The binder covers a patch of sorbose reductase SOU1, from Saccharomycetales, made of loops and short stretches of helix, where nonpolar side chains lie among charged ones.

Target sequence: METPSSASMTIPSNQEPFQNPPGPALPARAPDLFSLAGKVCVITGAARGIGLAVAEAYAQSGAQVALWDLDPPVKAAANIADENGVKSKAYGGDVTDPDTVDRIVDEIVADFGTIDVFVANAGVNIPSGNILSELNRDGKRWNRIVDINLNGVFYCSRAVGRVFEKAGKGSLIFTGSMSGHIVNTPIEHSAYNTTKAAVIHLAKSLAVEFRGFARVNSVSPGYIDTGINGYVDPDIRRKWQDEIPLKREGQIKEIVGAYVFFASDASTYATGSDLVVDGGYTIR

The starting design is a 68-residue minibinder: MFKLNLELLKAFSEDSQEYFIELAELIINEGDPEKRARLIEMMRQQVNWAIIHEHPELPPWAKDVYSV

A model of the two together, with the target as the first chain:
């Protein structure tokens, strides 16, 4: 089917066509869209697990990396620098303290010159159990989980958001969870689930607020096999494996690509998105 | 009958240690067998969940932190 030519369309005589505002300049080749060369990437919760694997993948993709955890992961940062030939430095501080967060963000900017990507991955699943349990009467566990998993993300977003606004560019990435989308049974951990749903939605709110200078997205992992999963009671592990359409837990390596995508120029039109990487667990 | 292994407990985070101690006290003090069994199942669920979230600091025997 032919589209109408400019001659067949009526355009008022004294007007120019409304132009699409220009997007960012992008590399010509598709693989180069995924390069992190020249980017400074900060990852919280980077001492172990997904956070460490993301820092490693970012360095392998050419990024300079700041690894941030409660206790600074100095050995991991040194290993990343040695293995990849990139600047890699460790930072220690509690994301629940906004003054500490501001100070560490300022230190990273002083050390690296800027921040291009911030991964707010620090979080916990503190056991809480049934909301009607006597153990939950005083709300201490609720408050601690909210403080780490939600307020900590808020403090980091404020601190780095000012860096991104000044620079006129940036990518902010939250670690969500399948538990932000669906309730895992039979475990009862509503505080954790609530905080993960909250950060997924916070990314959408901040995508609007940061428009014009930064993108804000989340990655929601499913069940990930870290090796220690083999020590989980077989009936529990079998239940969640049976509930996953792909019939297995994911590898850590299968998760990090989502974080590389959101850090890279391959995702410059993605903001307010949540990429669920869960083997299909949440669509059931 | 129900026992908490305090040496193995130290392998968990302080938040998990506090929760497991408090839950163990509820289990020990619960006289109703059906309620006690539900509390023991809650302990099992939470211990197994902590294992997958607190790696790699946990040794493999951390799952044996309680016994019935």
């Amino acid at each position: 089917m032919e589209t109408p030519s400019s001659a067949s369309m009526t355009i008022p005589s004294n007007q120019e066509p409304f132009q699409n505002p220009p997007g960012p300049a992008l590399p010509a080749r598709a693989p180069d869209l995924f390069s992190l060369a020249g980017k400074v990437c900060v990852i919280t919760g980077a001492a172990r697990g997904i956070g460490l694997a993301v820092a490693e993948a970012y360095a392998q993709s050419g990024a300079q990396v700041a690894l941030w955890d409660l206790d600074p992961p100095v050995k991991a940062a040194a290993n990343i620098a040695d293995e990849n030939g990139v600047k890699s430095k460790a930072y220690g501080g509690d994301v629940t303290d906004p003054d500490t967060v501001d100070r560490i963000v300022d230190e990273i900017v002083a050390d690296f010159g800027t921040i291009d990507v911030f991964v707010a991955n620090a979080g916990v699943n503190i056991p809480s159990g049934n909301i009607l349990s006597e153990l939950n009467r005083d709300g201490k566990r609720w408050n601690r989980i909210v403080d780490i998993n939600l307020n900590g993300v808020f403090y980091c977003s404020r601190a780095v958001g000012r860096v991104f606004e000044k620079a006129g560019k940036g990518s902010l990435i939250f670690t969500g969870s399948m538990s932000g989308h669906i309730v895992n049974t039979p475990i009862e951990h509503s505080a954790y689930n609530t905080t993960k749903a909250a950060v997924i939605h916070l990314a959408k709110s901040l995508a609007v607020e940061f428009r014009g200078f930064a993108r804000v997205n989340s990655v929601s992992p499913g069940y990930i096999d870290t090796g220690i999963n083999g020590y989980v009671d077989p009936d529990i592990r079998r239940k969640w494996q049976d509930e996953i359409p792909l019939k297995r837990e994911g590898q850590i390596k299968e998760i990090v690509g989502a974080y590389v995508f959101f850090a890279s120029d391959a995702s410059t039109y993605a903001t307010g998105s949540d990429l669920v990487v869960d083997g299909g667990y949440t669509i059931r | 009958m129900f026992k908490l292994n305090l040496e193995l407990l130290k392998a968990f985070s302080e938040d998990s240690q506090e929760y497991f101690i408090e839950l163990a006290e509820l289990i020990i003090n619960e006289g109703d067998p059906e309620k006690r069994a539900r509390l023991i199942e809650m302990m099992r669920q939470q211990v197994n969940w902590a294992i997958i979230h607190e790696h790699p600091e946990l040794p493999p025997w951390a799952k044996d932190v309680y016994s019935v």

All structures and outcomes here come from computer prediction, with nothing measured. Every swap is in the binder, and each mutant is compared with the parent, the best design so far.

Q: Trp49, in helix 3, lies against the target's Asn125, Ile187, His189 and Tyr223. What does W49F do?

A: It is predicted to be harmless, and the parent stays. Phe49 loses Tyr223, and binder Glu57 loses its salt bridge to target Arg48. The smaller ring keeps the other three partners, which apparently suffices.

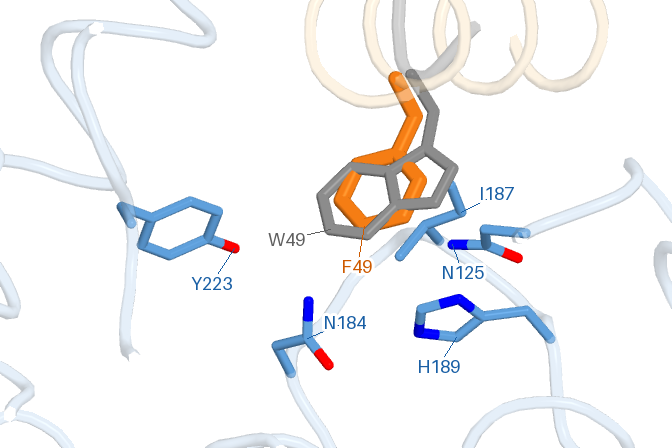
W49F beside the target's Asn125, Ile187, His189 and Tyr223, with old side chains gray, new ones orange and target residues blue. In every panel, a dashed line is a polar contact in that particular model; the discussion ignores those that don't recur across predictions.

Q: Glu22, in helix 2, touches target Leu135 and pairs with Arg141, while loop residue Pro60 meets Tyr231. How does E22V with P60L fare?

A: The mutant comes out behind in the prediction and cannot be placed reliably on the target. Valine cannot form the salt bridge and leucine may loosen the loop, so either could be responsible.

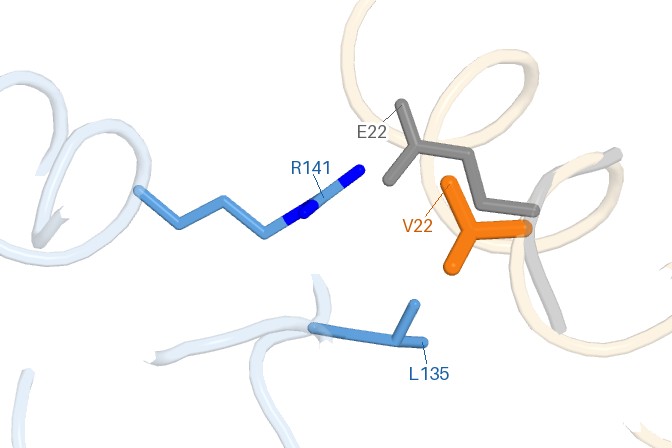
E22V, laid onto the parent's pose, near target Leu135 and Arg141.

Q: Met42, in helix 3, has no consistent partner, and loop residue His55 rests on target Thr226 and Ile228. What follows from M42N with H55E?

A: A predicted gain makes this the parent. Asn42 grazes target Gly129, and Glu55 keeps Thr226. The backbones of binder Glu54 and Glu55 hydrogen-bond to target Arg48, while the Glu57 salt bridge disappears. The rearranged loop may help, though neither swap is tested alone.

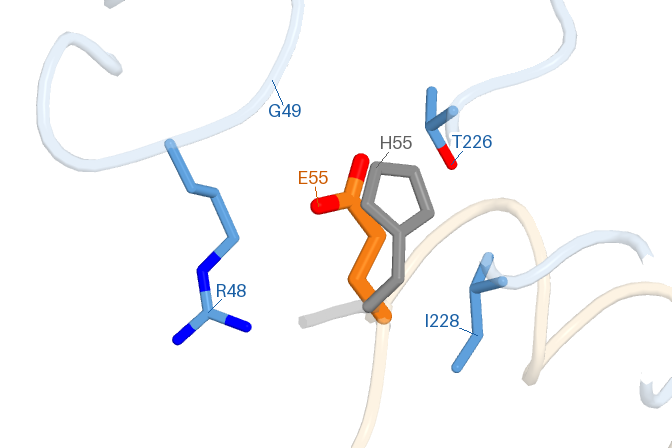
H55E among target Arg48, Gly49, Thr226 and Ile228.

Q: Asp15, in helix 2, touches target Ile126 and forms a salt bridge with Arg144. Does D15E matter?

A: The prediction hardly moves, so Asp15 stays. Glutamate retains both partners, suggesting that either acid can reach the arginine.

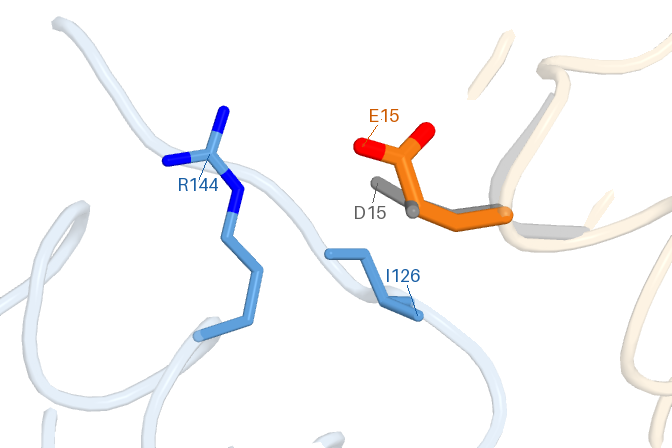
D15E with target Ile126 and Arg144.

Q: In helix 2, Glu18 pairs with target Lys140 and Phe20 leans on Pro127. What about E18D with F20L?

A: This mutant is less likely to bind, by the model, and its position is uncertain. A shorter acid might miss the lysine, or leucine might cover the proline less well than a ring does.

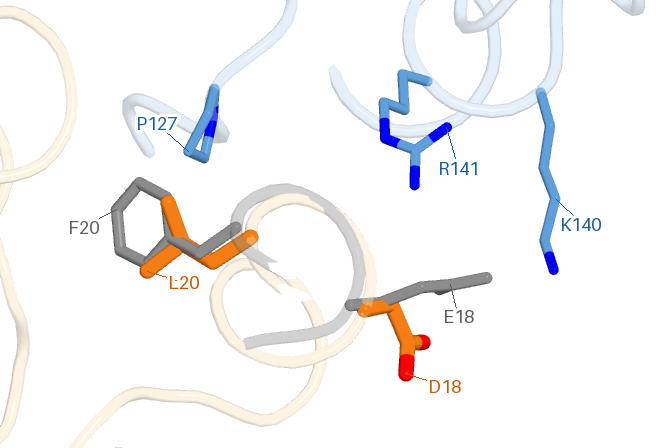
E18D and F20L near target Pro127, Lys140 and Arg141.

Q: Glu22 contacts target Leu135 and Arg141, and loop residue Pro59 brushes Tyr231. What is the effect of E22F with P59D?

A: The predicted loss is large, with no dependable complex. Both mutants that remove the Glu22 charge fall behind, but each also replaces a proline, so the cause stays open.

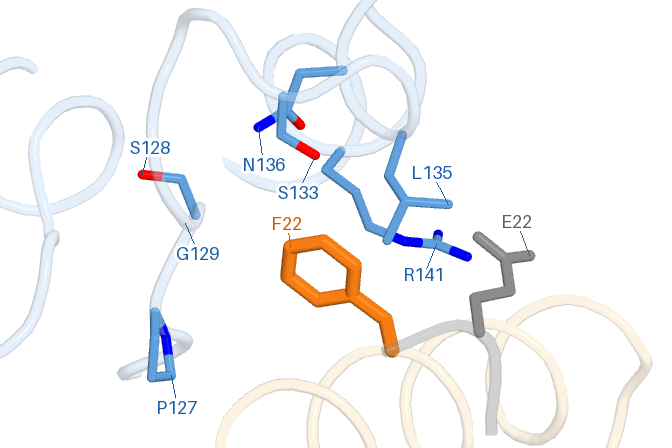
E22F near target Pro127, Leu135 and Arg141.

Q: In helix 3, Asn48 touches target Val232 and Ile236 and hydrogen-bonds to Asp233. Trp49 meets Ile187, His189 and Tyr223. How does N48S with W49F compare?

A: It comes out ahead in the prediction and becomes the parent. Ser48 keeps only Ile236, Phe49 adds target Trp240, and binder Ile51 reaches Val232, although binder Arg44 loses its salt bridge to Asp235. Smaller side chains may let the helix settle differently. W49F alone was neutral in an earlier parent, which points to Ser48 or the combination.

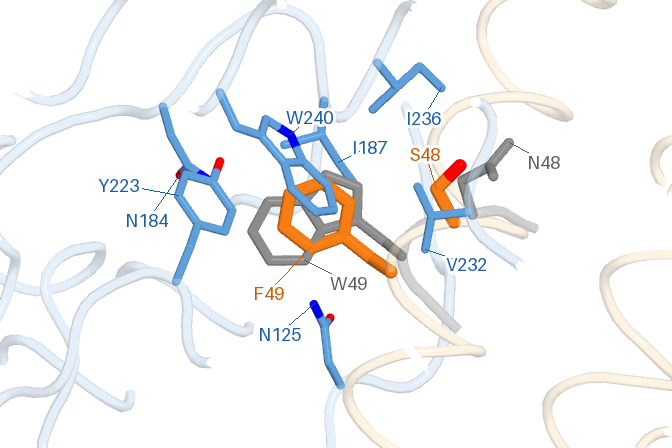
N48S and W49F near target Ile187, Tyr223, Val232, Ile236 and Trp240.

Q: Gln46, in helix 3, touches target Pro127 and Ile187 and hydrogen-bonds to the Glu188 backbone. Glu55 lies against Arg48. What happens with Q46L and E55Y?

A: Together they are predicted to be very harmful, and the model finds no convincing fit. Leucine's side chain cannot hydrogen-bond, and tyrosine removes a negative charge beside an arginine. Either might matter.

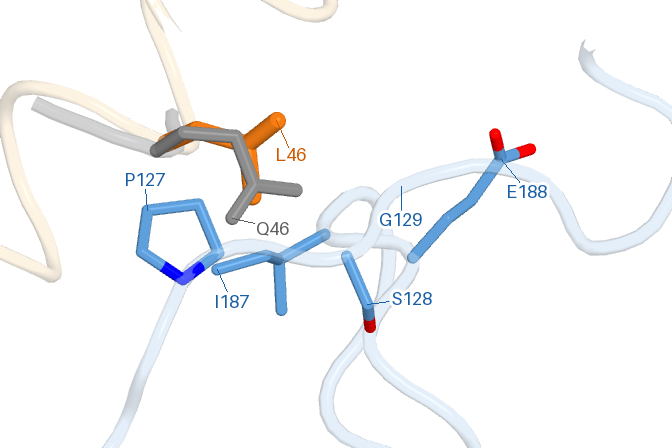
Q46L near target Pro127, Ile187 and Glu188.

Q: Glu54, at the end of helix 3, only skims target Arg48. What does E54L do?

A: The mutant is far less likely to bind, by the model, and has no trustworthy placement. So faint a contact does not explain this, though the acid may supply longer-range attraction or support the binder's own shape.

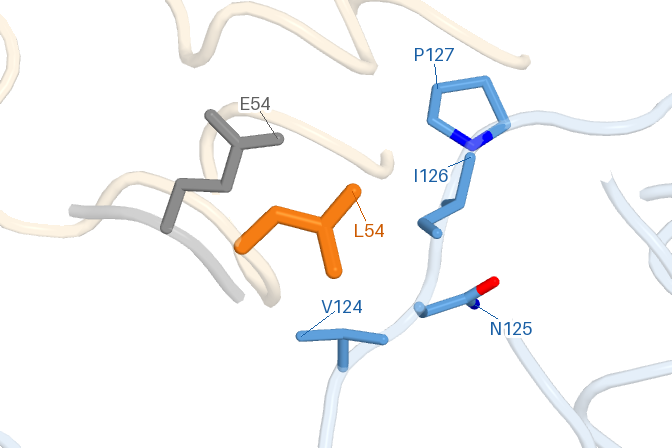
E54L with target Val124, Asn125, Ile126 and Pro127.

Q: In this parent, Asp15 still meets target Ile126 and Arg144. How does D15E fare here?

A: It is predicted to be neutral and is not kept. Both contacts survive, the salt bridge included.

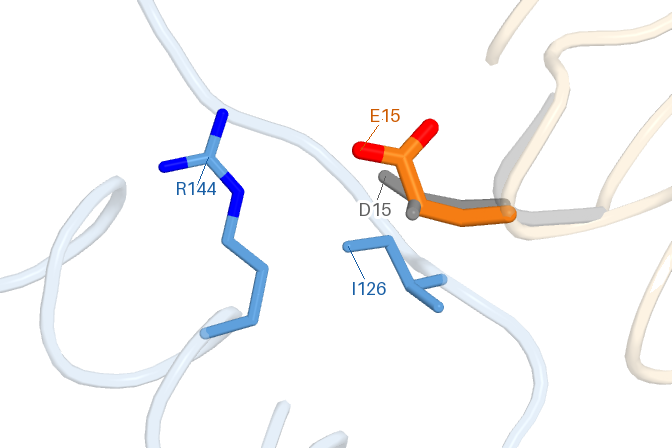
D15E next to target Ile126 and Arg144.

Q: Ser16, in helix 2, sits against target Pro127. What comes of S16A?

A: The swap is predicted to be helpful and joins the parent. Ala16 holds the same contact, while binder Pro59 loses a backbone hydrogen bond to target Tyr231. Alanine favors helices, and its methyl group probably suits the nonpolar proline ring better than a hydroxyl does.

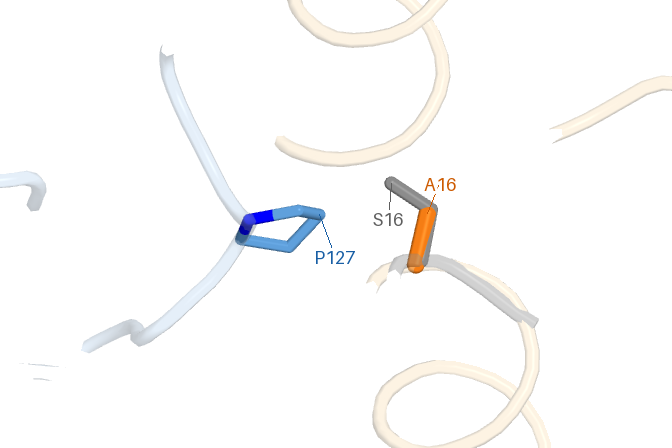
S16A against target Pro127.

Q: With Ala16 next door, Asp15 again contacts target Ile126 and Arg144. What does D15E do now?

A: The two designs are about level in the prediction, so the parent stands. Glu15 keeps both partners, and the Pro59 hydrogen bond returns without evident benefit.

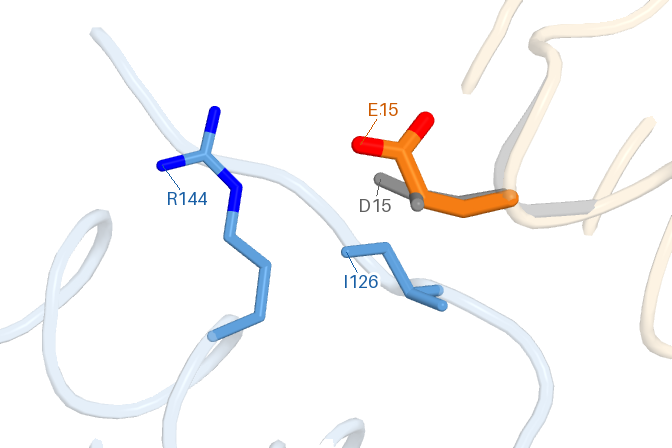
D15E alongside target Ile126 and Arg144.

Q: Lys63, in the binder's tail, lies along target Gly230 and Tyr231. What is the result of K63V?

A: It gives a predicted loss. Val63 touches only Tyr231, perhaps because a short, branched side chain cannot span both residues.

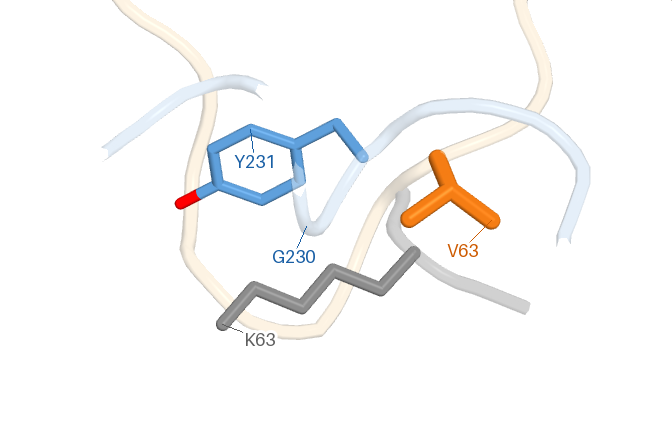
K63V near target Gly230 and Tyr231.

Q: Tyr19, in helix 2, contacts target Pro127, Ser128, Leu135 and Arg141, and Lys63 meets Gly230 and Tyr231. How does Y19V with K63D fare?

A: It comes out far behind in the prediction. Val19 keeps only Pro127, Asp63 has no lasting partner, and binder Leu26 leaves Leu135. The Pro59 hydrogen bond reappears, but thinner packing at two sites probably outweighs it.

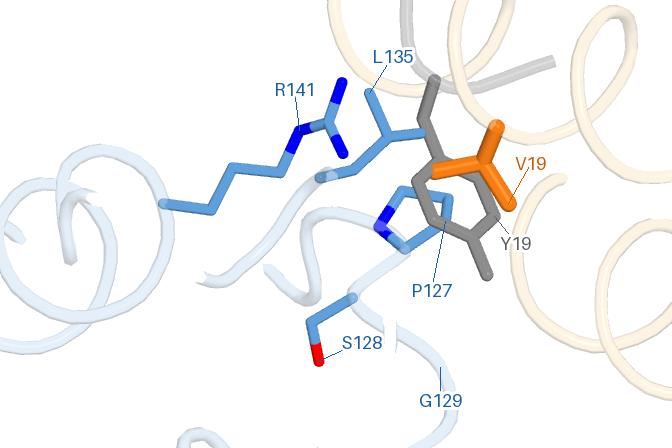
Y19V near target Pro127, Ser128, Leu135 and Arg141.

Q: Asn42 and Pro59 make only glancing contact with target Gly129 and Tyr231, respectively. What about N42Y with P59L?

A: A large predicted loss follows, and the binder's placement becomes doubtful. The old contacts explain little. Tyrosine may crowd the target, or the loop may need proline's stiffness.

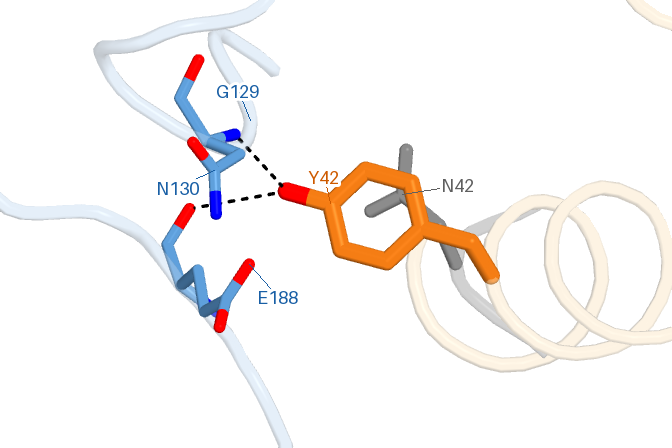
N42Y near target Gly129, Asn130 and Glu188.

Q: Tyr19 spans target Pro127, Ser128, Leu135 and Arg141, while Gln46 meets Pro127, Ile187 and the Glu188 backbone. What do Y19H and Q46A do together?

A: The model makes this mutant much less likely to bind. His19 retains just Pro127, and Ala46 scarcely reaches the target and loses the hydrogen bond. Binder Ala16 and Phe20 also leave Pro127, and binder His53 loses its hydrogen bond to Asn125. The grip around that proline seems to loosen, though the blame cannot be divided.

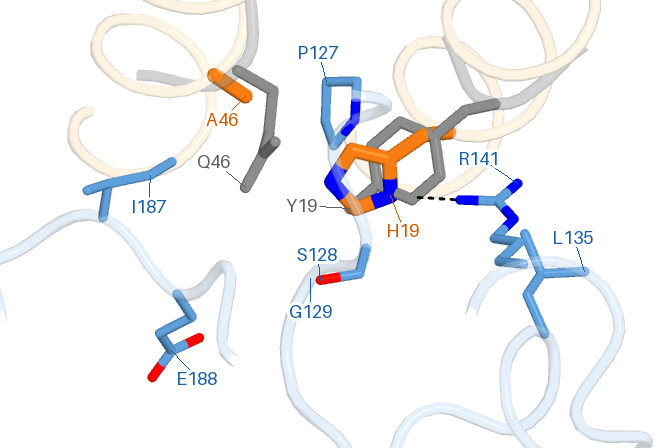
Y19H and Q46A near target Pro127, Leu135, Arg141, Ile187 and Glu188.

Q: Loop residue Leu58 touches target Tyr231 and hydrogen-bonds to it through its backbone. What does L58T do?

A: The mutant is more likely to bind, by the model, and replaces the parent. Thr58 makes no regular contact itself. However, binder Ser48 gains target Val232 and a hydrogen bond to the Asp233 backbone, and binder Ile52 gains Asn229, while two other packing contacts go. The benefit is probably indirect, through a shift in how helix 3 sits.

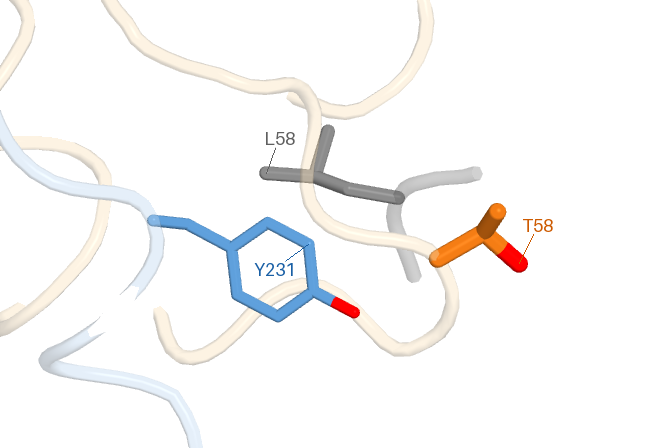
L58T near target Tyr231.

The best design overall carries S16A, M42N, N48S, W49F, H55E and L58T. It comes out far ahead of the start in the prediction, with a confidently modelled interface.

Its sequence: MFKLNLELLKAFSEDAQEYFIELAELIINEGDPEKRARLIENMRQQVSFAIIHEEPETPPWAKDVYSV

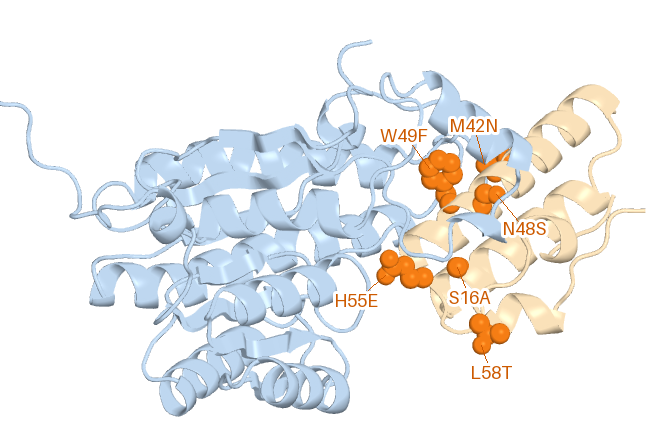
The whole final complex, with the target pale blue, the binder pale orange and side chains that differ from the start as orange spheres.

On helix 2, the predictions favor small, nonpolar Ala16 and the rings of Tyr19 and Phe20 around target Pro127. Acids at 15, 18 and 22 face the target's Arg144, Lys140 and Arg141, and either acid serves at 15.

On helix 3, they favor Gln46 for its hydrogen bond to the target's Glu188 backbone, a small polar residue at 48, and an aromatic ring at 49 against target Ile187, His189 and Tyr223. Beyond these, the favored design has acids at 54 and 55 near target Arg48, threonine at 58, and lysine rather than valine at 63.

The predictions argue most directly against leucine at 54. They also discourage shrinking Tyr19, replacing Gln46, removing the Glu22 charge, adding a bulky ring at 42, or losing Pro59 or Pro60, although those warnings all rest on paired swaps.